Designing a nanobody against LAMTOR5

The target is LAMTOR5, a subunit of the Ragulator complex. The site spans a helical stretch, neighbouring strands and several loops.

Target sequence: MEGALEQHLEDTMKNPSVVGVLCTDSQGLNLGCRGTLSDEHAGVISILAQQAAKLTSDPTDIPVVCLESDHGNIMIKKHDGITVAVHKLAS

Starting nanobody: QVQLQESGGGLVQPGGSLRLSCAASGDIKEGDLMGWYRQAPGHQRELVAVKVGDDWAYYTESVKGRFTISRDNARKMVYLQMNSLKPEDTAVYYCNAILLEKIGRRWGSDEYWGQGTQVTVSS

Here is the predicted structure of the unmutated complex.
């Protein structure tokens, strides 16, 4: 089971614009990470996903949070209790 | 325990600018979240901006390009520079802090609010 997740993280990192990936549950448990995203980011990412979810009453409208910086964007989305964050460089 | 105190609100003409400040007392760390919410009369409180560490920021769509959040960890301050203000920006602005704590392999949080500062944009 963890081996399948690890393989999917490695596959995600094969995209040349992706420099980091992290998966976490709703309690901030690090389910797996690569690159620029690590265990220390799991708390912030899970909390931001929770805050974004409070902004919608439509369960089919899954919020996406985009953190901006000079170092690209981190796209955070939550689906079925799993939060995925992907750090992409600009273009 | 954390206490948050906002300042810098006021009355400004459309197109004008204001800079809000929030002073924190207590044990806020660089990894904790600080940000701004606002609430207009008859509306729900809404998230405006969040500063995550030194590098990362979130902005709600209606303020992107006009507002800038920044943070001074040494002085325990967070700022919201508000440019090109519109009447729709009129609200009480609240400073917010979310303190993160790792508990085993999971994360907990405690949330703190300031008392609010009024921003009025009037033609």
């Amino acid at each position: 089971m963890e081996g399948a997740l690890e393989q999917h993280l490695e596959d995600t990192m094969k995209n040349p614009s992706v420099v980091g990936v992290l998966c976490t549950d709703s309690q901030g448990l690090n389910l797996g990470c690569r690159g620029t995203l690590s265990d220390e980011h799991a708390g912030v990412i899970s909390i931001l996903a929770q805050q974004a979810a409070k902004l919608t009453s439509d369960p089919t409208d899954i919020p996406v949070v985009c953190l901006e910086s000079d170092h690209g964007n981190i796209m955070i989305k939550k689906h079925d209790g799993i939060t995925v964050a992907v750090h992409k460089l600009a273009s | 325990q954390v206490q948050l105190q906002e300042s810098g609100g006021g009355l400004v003409q459309p197109g004008g600018s204001l800079r809000l400040s929030c002073a924190a007392s207590g044990d806020i760390k660089e990894g904790d979240l600080m940000g701004w919410y606002r609430q207009a009369p008859g509306h729900q409180r809404e998230l405006v901006a969040v500063k995550v560490g030194d590098d990362w920021a979130y902005y709600t769509e209606s303020v992107k390009g006009r507002f800038t959040i920044s943070r001074d960890n040494a002085r325990k301050m967070v700022y919201l520079q508000m440019n090109s203000l519109k009447p729709e920006d009129t609200a009480v602005y609240y400073c917010n802090a979310i303190l993160l704590e790792k508990i085993g392999r999971r994360w907990g949080s405690d949330e703190y609010w300031g008392q609010g500062t009024q921003v009025t944009v009037s033609s």

Numbering runs sequentially along each chain, without an antibody scheme. Residues belong to the nanobody unless marked as the target's. All structures and binding effects here are computed, not measured.

Design 1. Problem: What does L33S+D55N+Y59M, in CDR1 and CDR2, do to the starting nanobody? Solution: Predicted binding is much weaker. L33 rests on target V44 and L48, D55 meets target H71, and Y59 grazes target E68. The variant has no reliable pose; serine may give up useful hydrophobic cover, but no swap is isolated.

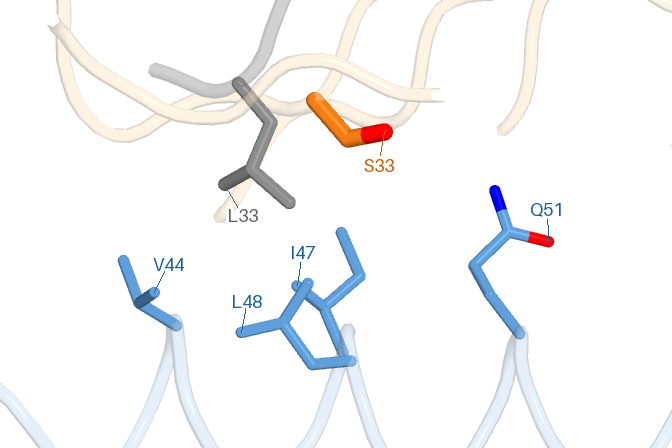
L33S near target V44, I47, L48 and Q51, with the old side chain gray, the new one orange and target residues blue. Dashes in these pictures mark polar contacts in a single prediction; some don't hold up in repeat predictions, and the text doesn't count them.

Design 2. Problem: How does L33V+D55H+A57M compare with the start? Solution: Computed binding is about unchanged. The shorter V33 only brushes target V44 and L48, and Y37 loses its hydrogen bond to target Q51. H55 still meets target H71, and M57 keeps the backbone hydrogen bond to target E68. The start remains the working design.

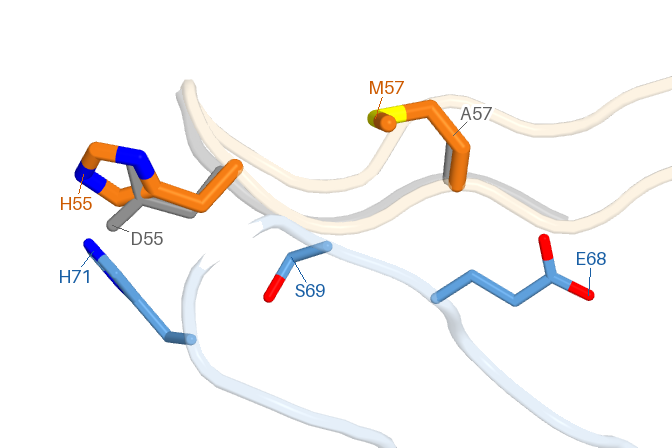
A57M and D55H with target E68, S69 and H71.

Design 3. Problem: What follows from Y58R+E111L, in CDR2 and CDR3? Solution: Predicted affinity falls sharply. Y58 lies against target V65, while E111 hardly reaches target Q51. No dependable pose emerges, though a charge beside valine is a plausible cost.

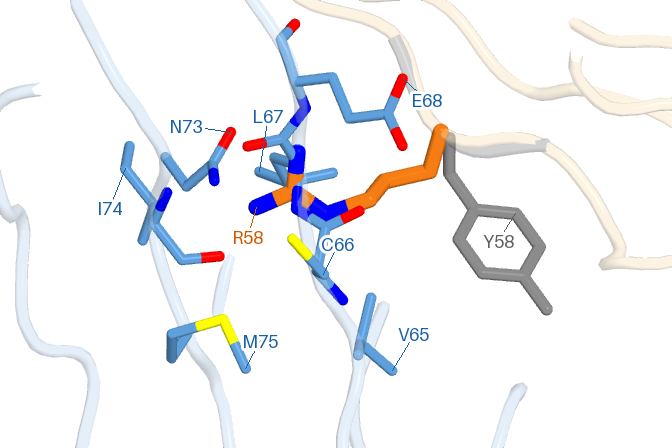
Y58R laid onto the earlier pose, with target V65–E68 and N73–M75.

Design 4. Problem: What does V50W do in CDR2? Solution: Computed binding goes up. Valine reaches only target L48, whereas tryptophan covers target L48, Q51, A52 and V65. The broad ring seems to fill a largely nonpolar space between helix and strand, outweighing lost contacts of L33, Y37 and W107 with target V44, Q51 and A42, respectively. This becomes the working design.

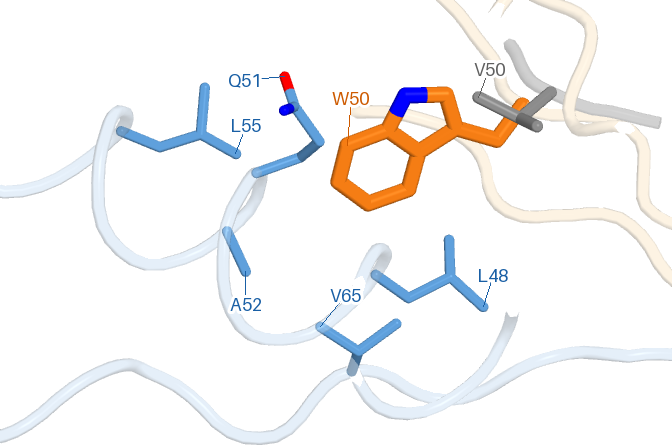
V50W with target L48, Q51, A52, L55 and V65.

Design 5. Problem: How does L100F in CDR3 fare? Solution: Predicted binding is far weaker. Phenylalanine adds target G43 to leucine's contacts with target V44 and I47. However, W50 loses target A52 and V65, and I98 loses target Q51, suggesting that the rigid ring disturbs the fit.

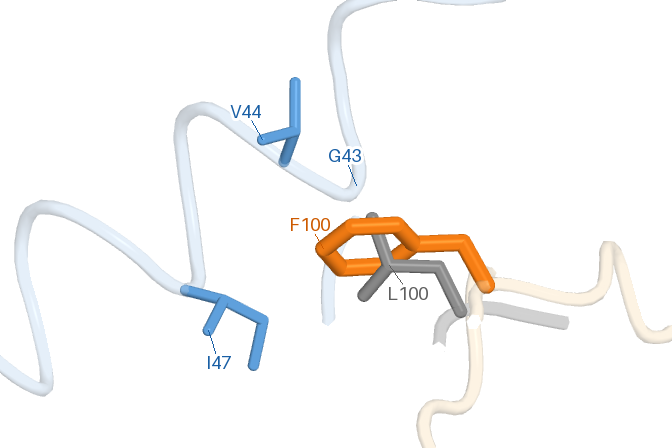
L100F with target G43, V44 and I47.

Design 6. Problem: What comes of L33K+D55M+I98V, spread across the CDRs? Solution: Computed binding goes down steeply. In the working design, L33 touches target L48, D55 target H71, and I98 target I47 and Q51. The variant's placement is uncertain, but lysine would bring charge to a hydrophobic patch.

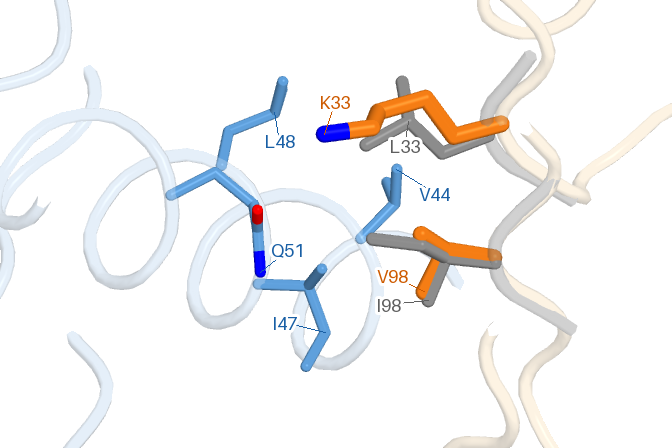
L33K and I98V laid onto the earlier pose, with target V44, I47, L48 and Q51.

Design 7. Problem: What is the effect of L33H+V52P? Solution: Predicted affinity falls a long way. L33 and V52 cover target L48 and V44, respectively. Histidine is more polar and proline restricts the backbone, so either could be responsible; there is no trustworthy pose to consult.

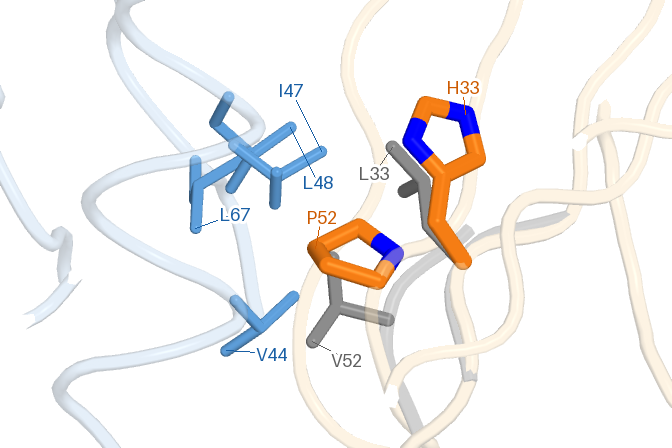
L33H and V52P laid onto the earlier pose, with target V44, I47, L48 and L67.

Design 8. Problem: What does D55E+Y58A do in CDR2? Solution: Predicted binding is stronger. Aspartate simply rests against target H71, while the longer glutamate hydrogen-bonds to target S69 and H71. A58 trades tyrosine's packing on target V65 for light contact along that strand, and W56 leaves target H71. Extra reach or reduced bulk could explain the gain. Both swaps join the working design.

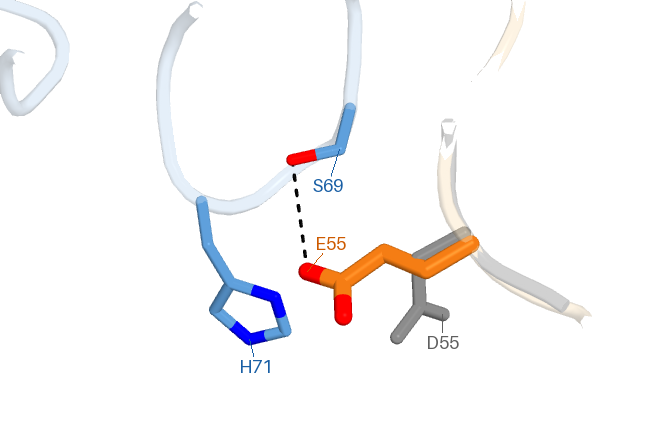
D55E with target S69 and H71.

Design 9. Problem: How does A58L+I98V+L100F fare? Solution: Computed binding goes down markedly. L58 gains packing on target V65, but V98 only skims target I47 and Q51, which isoleucine covers. F100 misses target G43, which L100 now touches. Poorer packing on the helix is a possible cause.

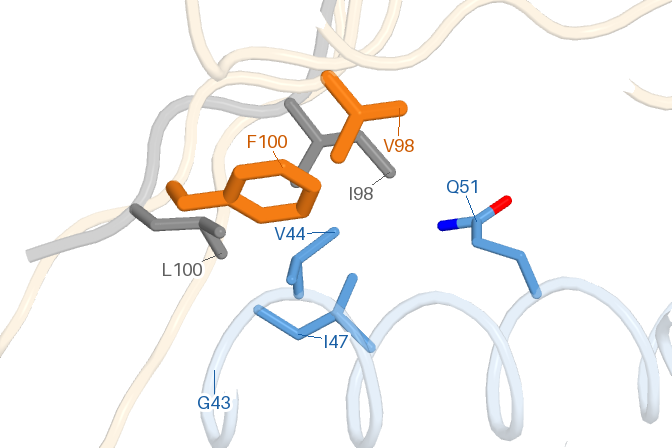
L100F and I98V with target G43, V44, I47 and Q51.

Design 10. Problem: What does K29G do in CDR1? Solution: Predicted affinity holds about level. Neither residue makes steady contact with the target, which probably explains why. The working design keeps K29.

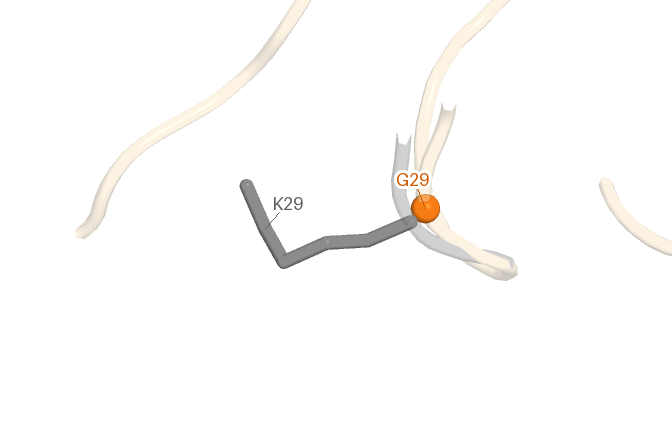
K29G, with no target residue close enough to draw.

Design 11. Problem: What follows from E55D+A58F? Solution: Predicted binding is weaker. D55 still touches target H71 but lacks glutamate's hydrogen bonds to target S69 and H71. F58 packs against target V65, and W56 regains target H71. This nearly reverses design 8, again without separating the two positions.

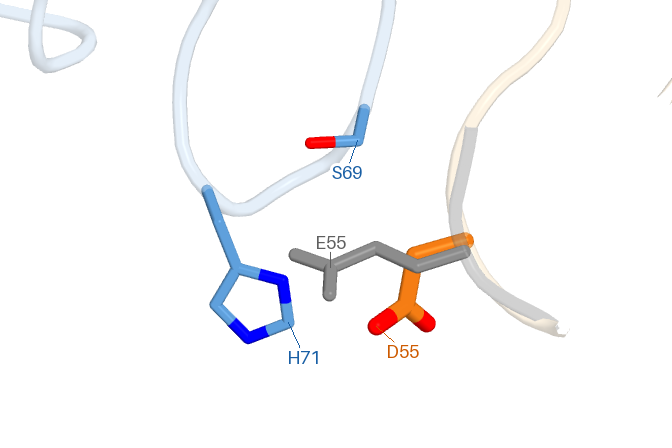
E55D with target S69 and H71.

Design 12. Problem: How does L100F alone fare alongside E55 and A58? Solution: Computed binding goes down. Both side chains touch target G43, V44 and I47, so the contacts do not explain it. Together with design 5, this suggests that leucine's shape suits the helix better.

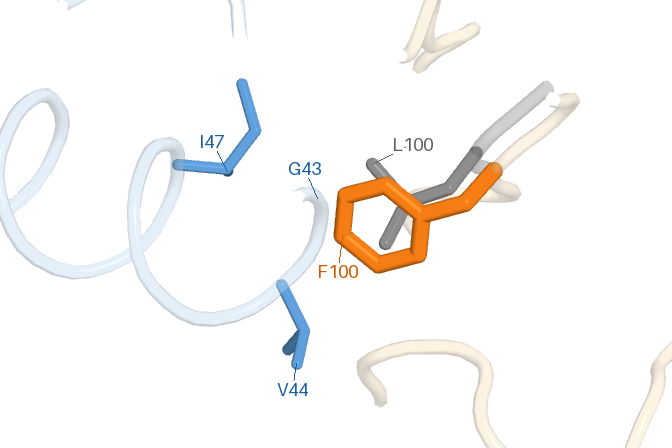
L100F with target G43, V44 and I47.

Design 13. Problem: What comes of G31L+D54N+I103V? Solution: Predicted affinity rises. G31 only grazes target V44, whereas L31 settles against target E40 and H41. Positions 54 and 103 make no steady target contact before or after, and E55 loses its hydrogen bond to target S69. Leucine's added surface is the likeliest explanation, though it is not tested alone. All three swaps enter the working design.

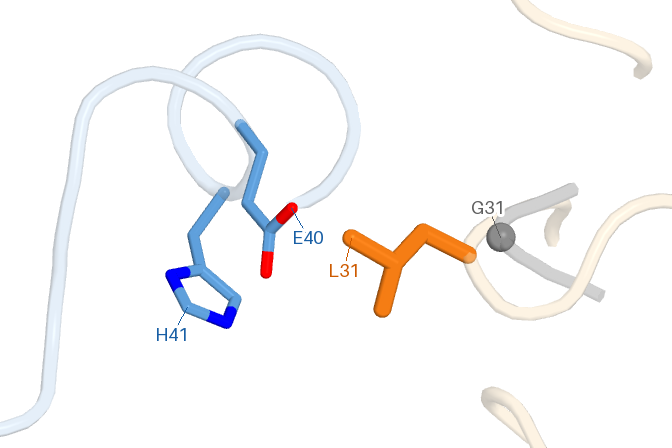
G31L with target E40 and H41.

Design 14. Problem: What does A57P+Y59Q do in CDR2? Solution: Predicted binding is much weaker. P57 keeps the backbone hydrogen bond to target E68, while Q59 loses tyrosine's faint touch there. S109 gains target I47, but W107 loses its backbone hydrogen bond to target Q27. Proline may strain CDR2 and shift the whole fit.

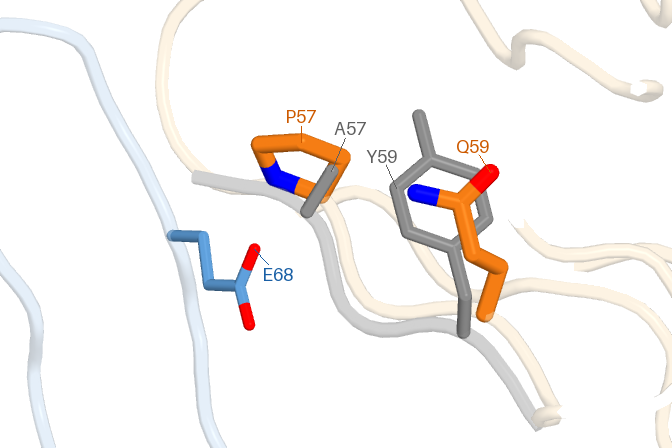
A57P and Y59Q with target E68.

Design 15. Problem: How does L33F+L100D+K102Q fare? Solution: Computed binding goes down sharply. The swaps replace L33 on target L48, L100 on target G43, V44 and I47, and the K102 salt bridge to target D39. No reliable pose results; burying aspartate and removing the charge pair could both be costly.

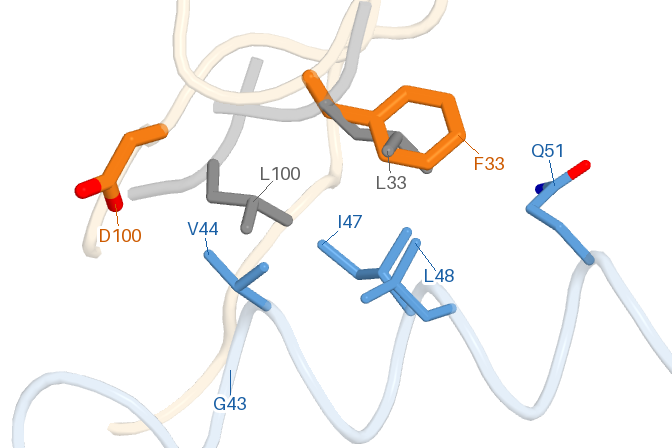
L100D and L33F with target G43, V44, I47, L48 and Q51.

Design 16. Problem: What is the effect of L31F+A57P+E111H? Solution: Predicted affinity falls steeply. F31 still meets target E40 and H41, P57 still bonds to the target E68 backbone, and H111 still grazes target Q51. The contacts offer no explanation, although proline at 57 is shared with design 14.

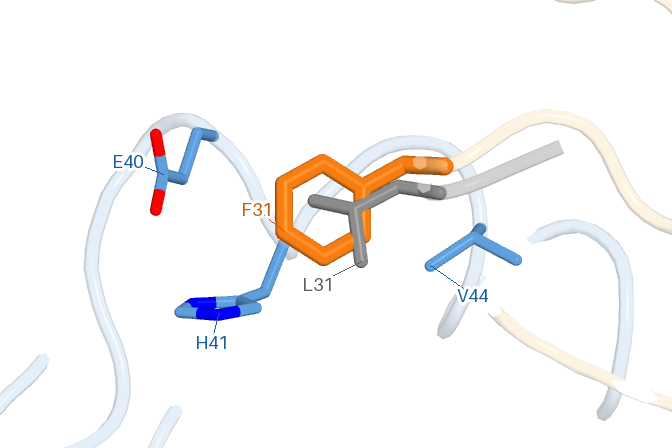
L31F with target E40, H41 and V44.

Design 17. Problem: What follows from L33Y+W50N+E55K? Solution: Predicted binding is far weaker. Y33 retains target L48, but N50 only brushes target L48 and L67, giving up tryptophan's broad coverage, probably the main cost. K55 loses a light touch on target H71. W107 exchanges its hydrogen bond to target Q27 for one to the target D39 backbone.

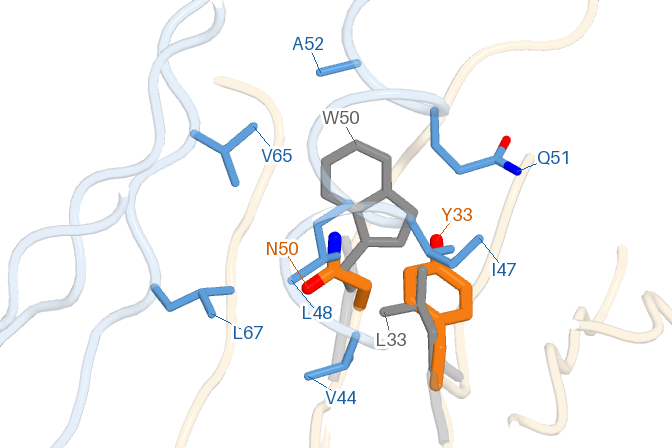
W50N and L33Y with target V44, I47, L48, Q51, A52, V65 and L67.

Design 18. Problem: How does L31F+A57Y+A58V compare? Solution: Computed binding goes down. Y57 keeps its backbone bond and adds packing on target E68 and S69, while V58 meets target L67. However, F31 leaves target E40 and H41, and V52 moves from target V44 to L48. Gains along the strand apparently fail to offset these shifts on the helix.

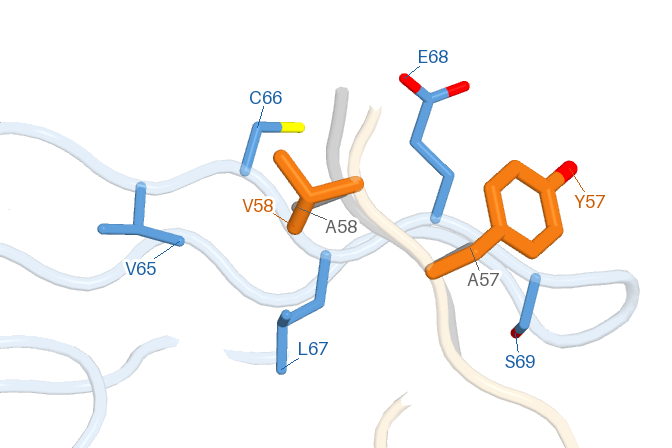
A57Y and A58V with target V65, C66, L67, E68 and S69.

Design 19. Problem: What does L33N+A57I do? Solution: Predicted affinity falls substantially. N33 gives up target L48 and only skims target V44, while I57 retains the backbone bond to target E68. L31 loses target E40 and H41, and framework L47 loses target L55. Polar asparagine may loosen the helix packing, though I57 could contribute.

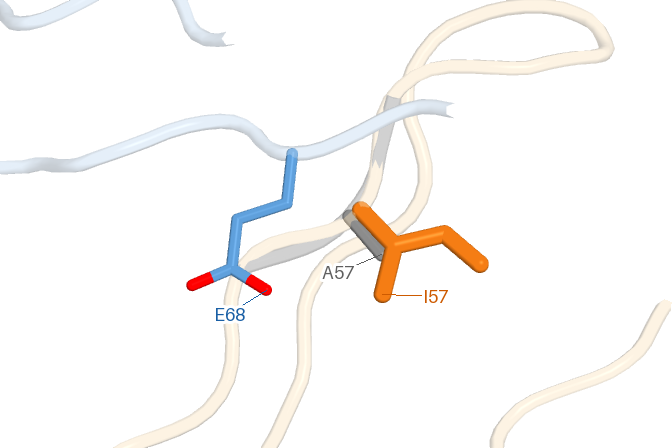
A57I with target E68.

The best overall is design 13, carrying G31L+V50W+D54N+D55E+Y58A+I103V. Its predicted binding is much stronger than the start's, and its interface is modelled with confidence.

Final nanobody: QVQLQESGGGLVQPGGSLRLSCAASGDIKELDLMGWYRQAPGHQRELVAWKVGNEWAAYTESVKGRFTISRDNARKMVYLQMNSLKPEDTAVYYCNAILLEKVGRRWGSDEYWGQGTQVTVSS

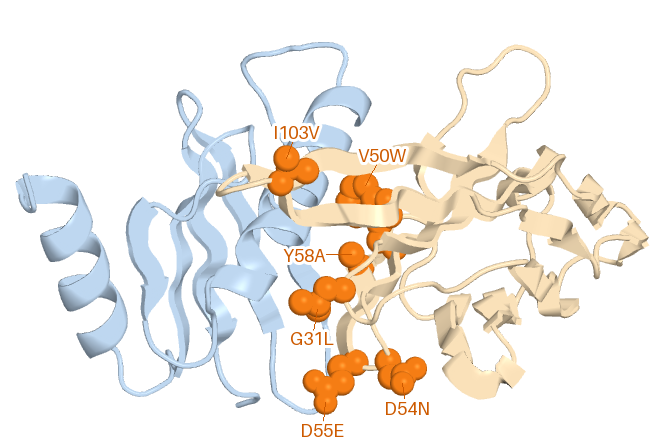
The final complex, with the target pale blue, the nanobody pale orange and side chains that differ from the start as orange spheres.

The predictions favor hydrophobic cover along the target helix. The clearest preferences are tryptophan at 50, spanning target L48, Q51, A52, L55 and V65, and leucine over phenylalanine at 100. L31, L33, L47, V52 and I98 complete this surface, although their individual contributions are not isolated.

Along the target strands, W56 covers target L67, S69 and I74, while position 57 bonds to the target E68 backbone. E55 with a small A58 is favored as a pair, though the glutamate's hydrogen bonds do not persist. In CDR3, K102 and R106 form salt bridges with target D39 and D25, R105 rests on target L29, and W107 bonds to the target Q27 backbone.

The predictions argue against phenylalanine at 100 and, from combined swaps only, against polar or aromatic residues at 33, asparagine at 50, proline at 52 or 57, and charge at 58 or 100.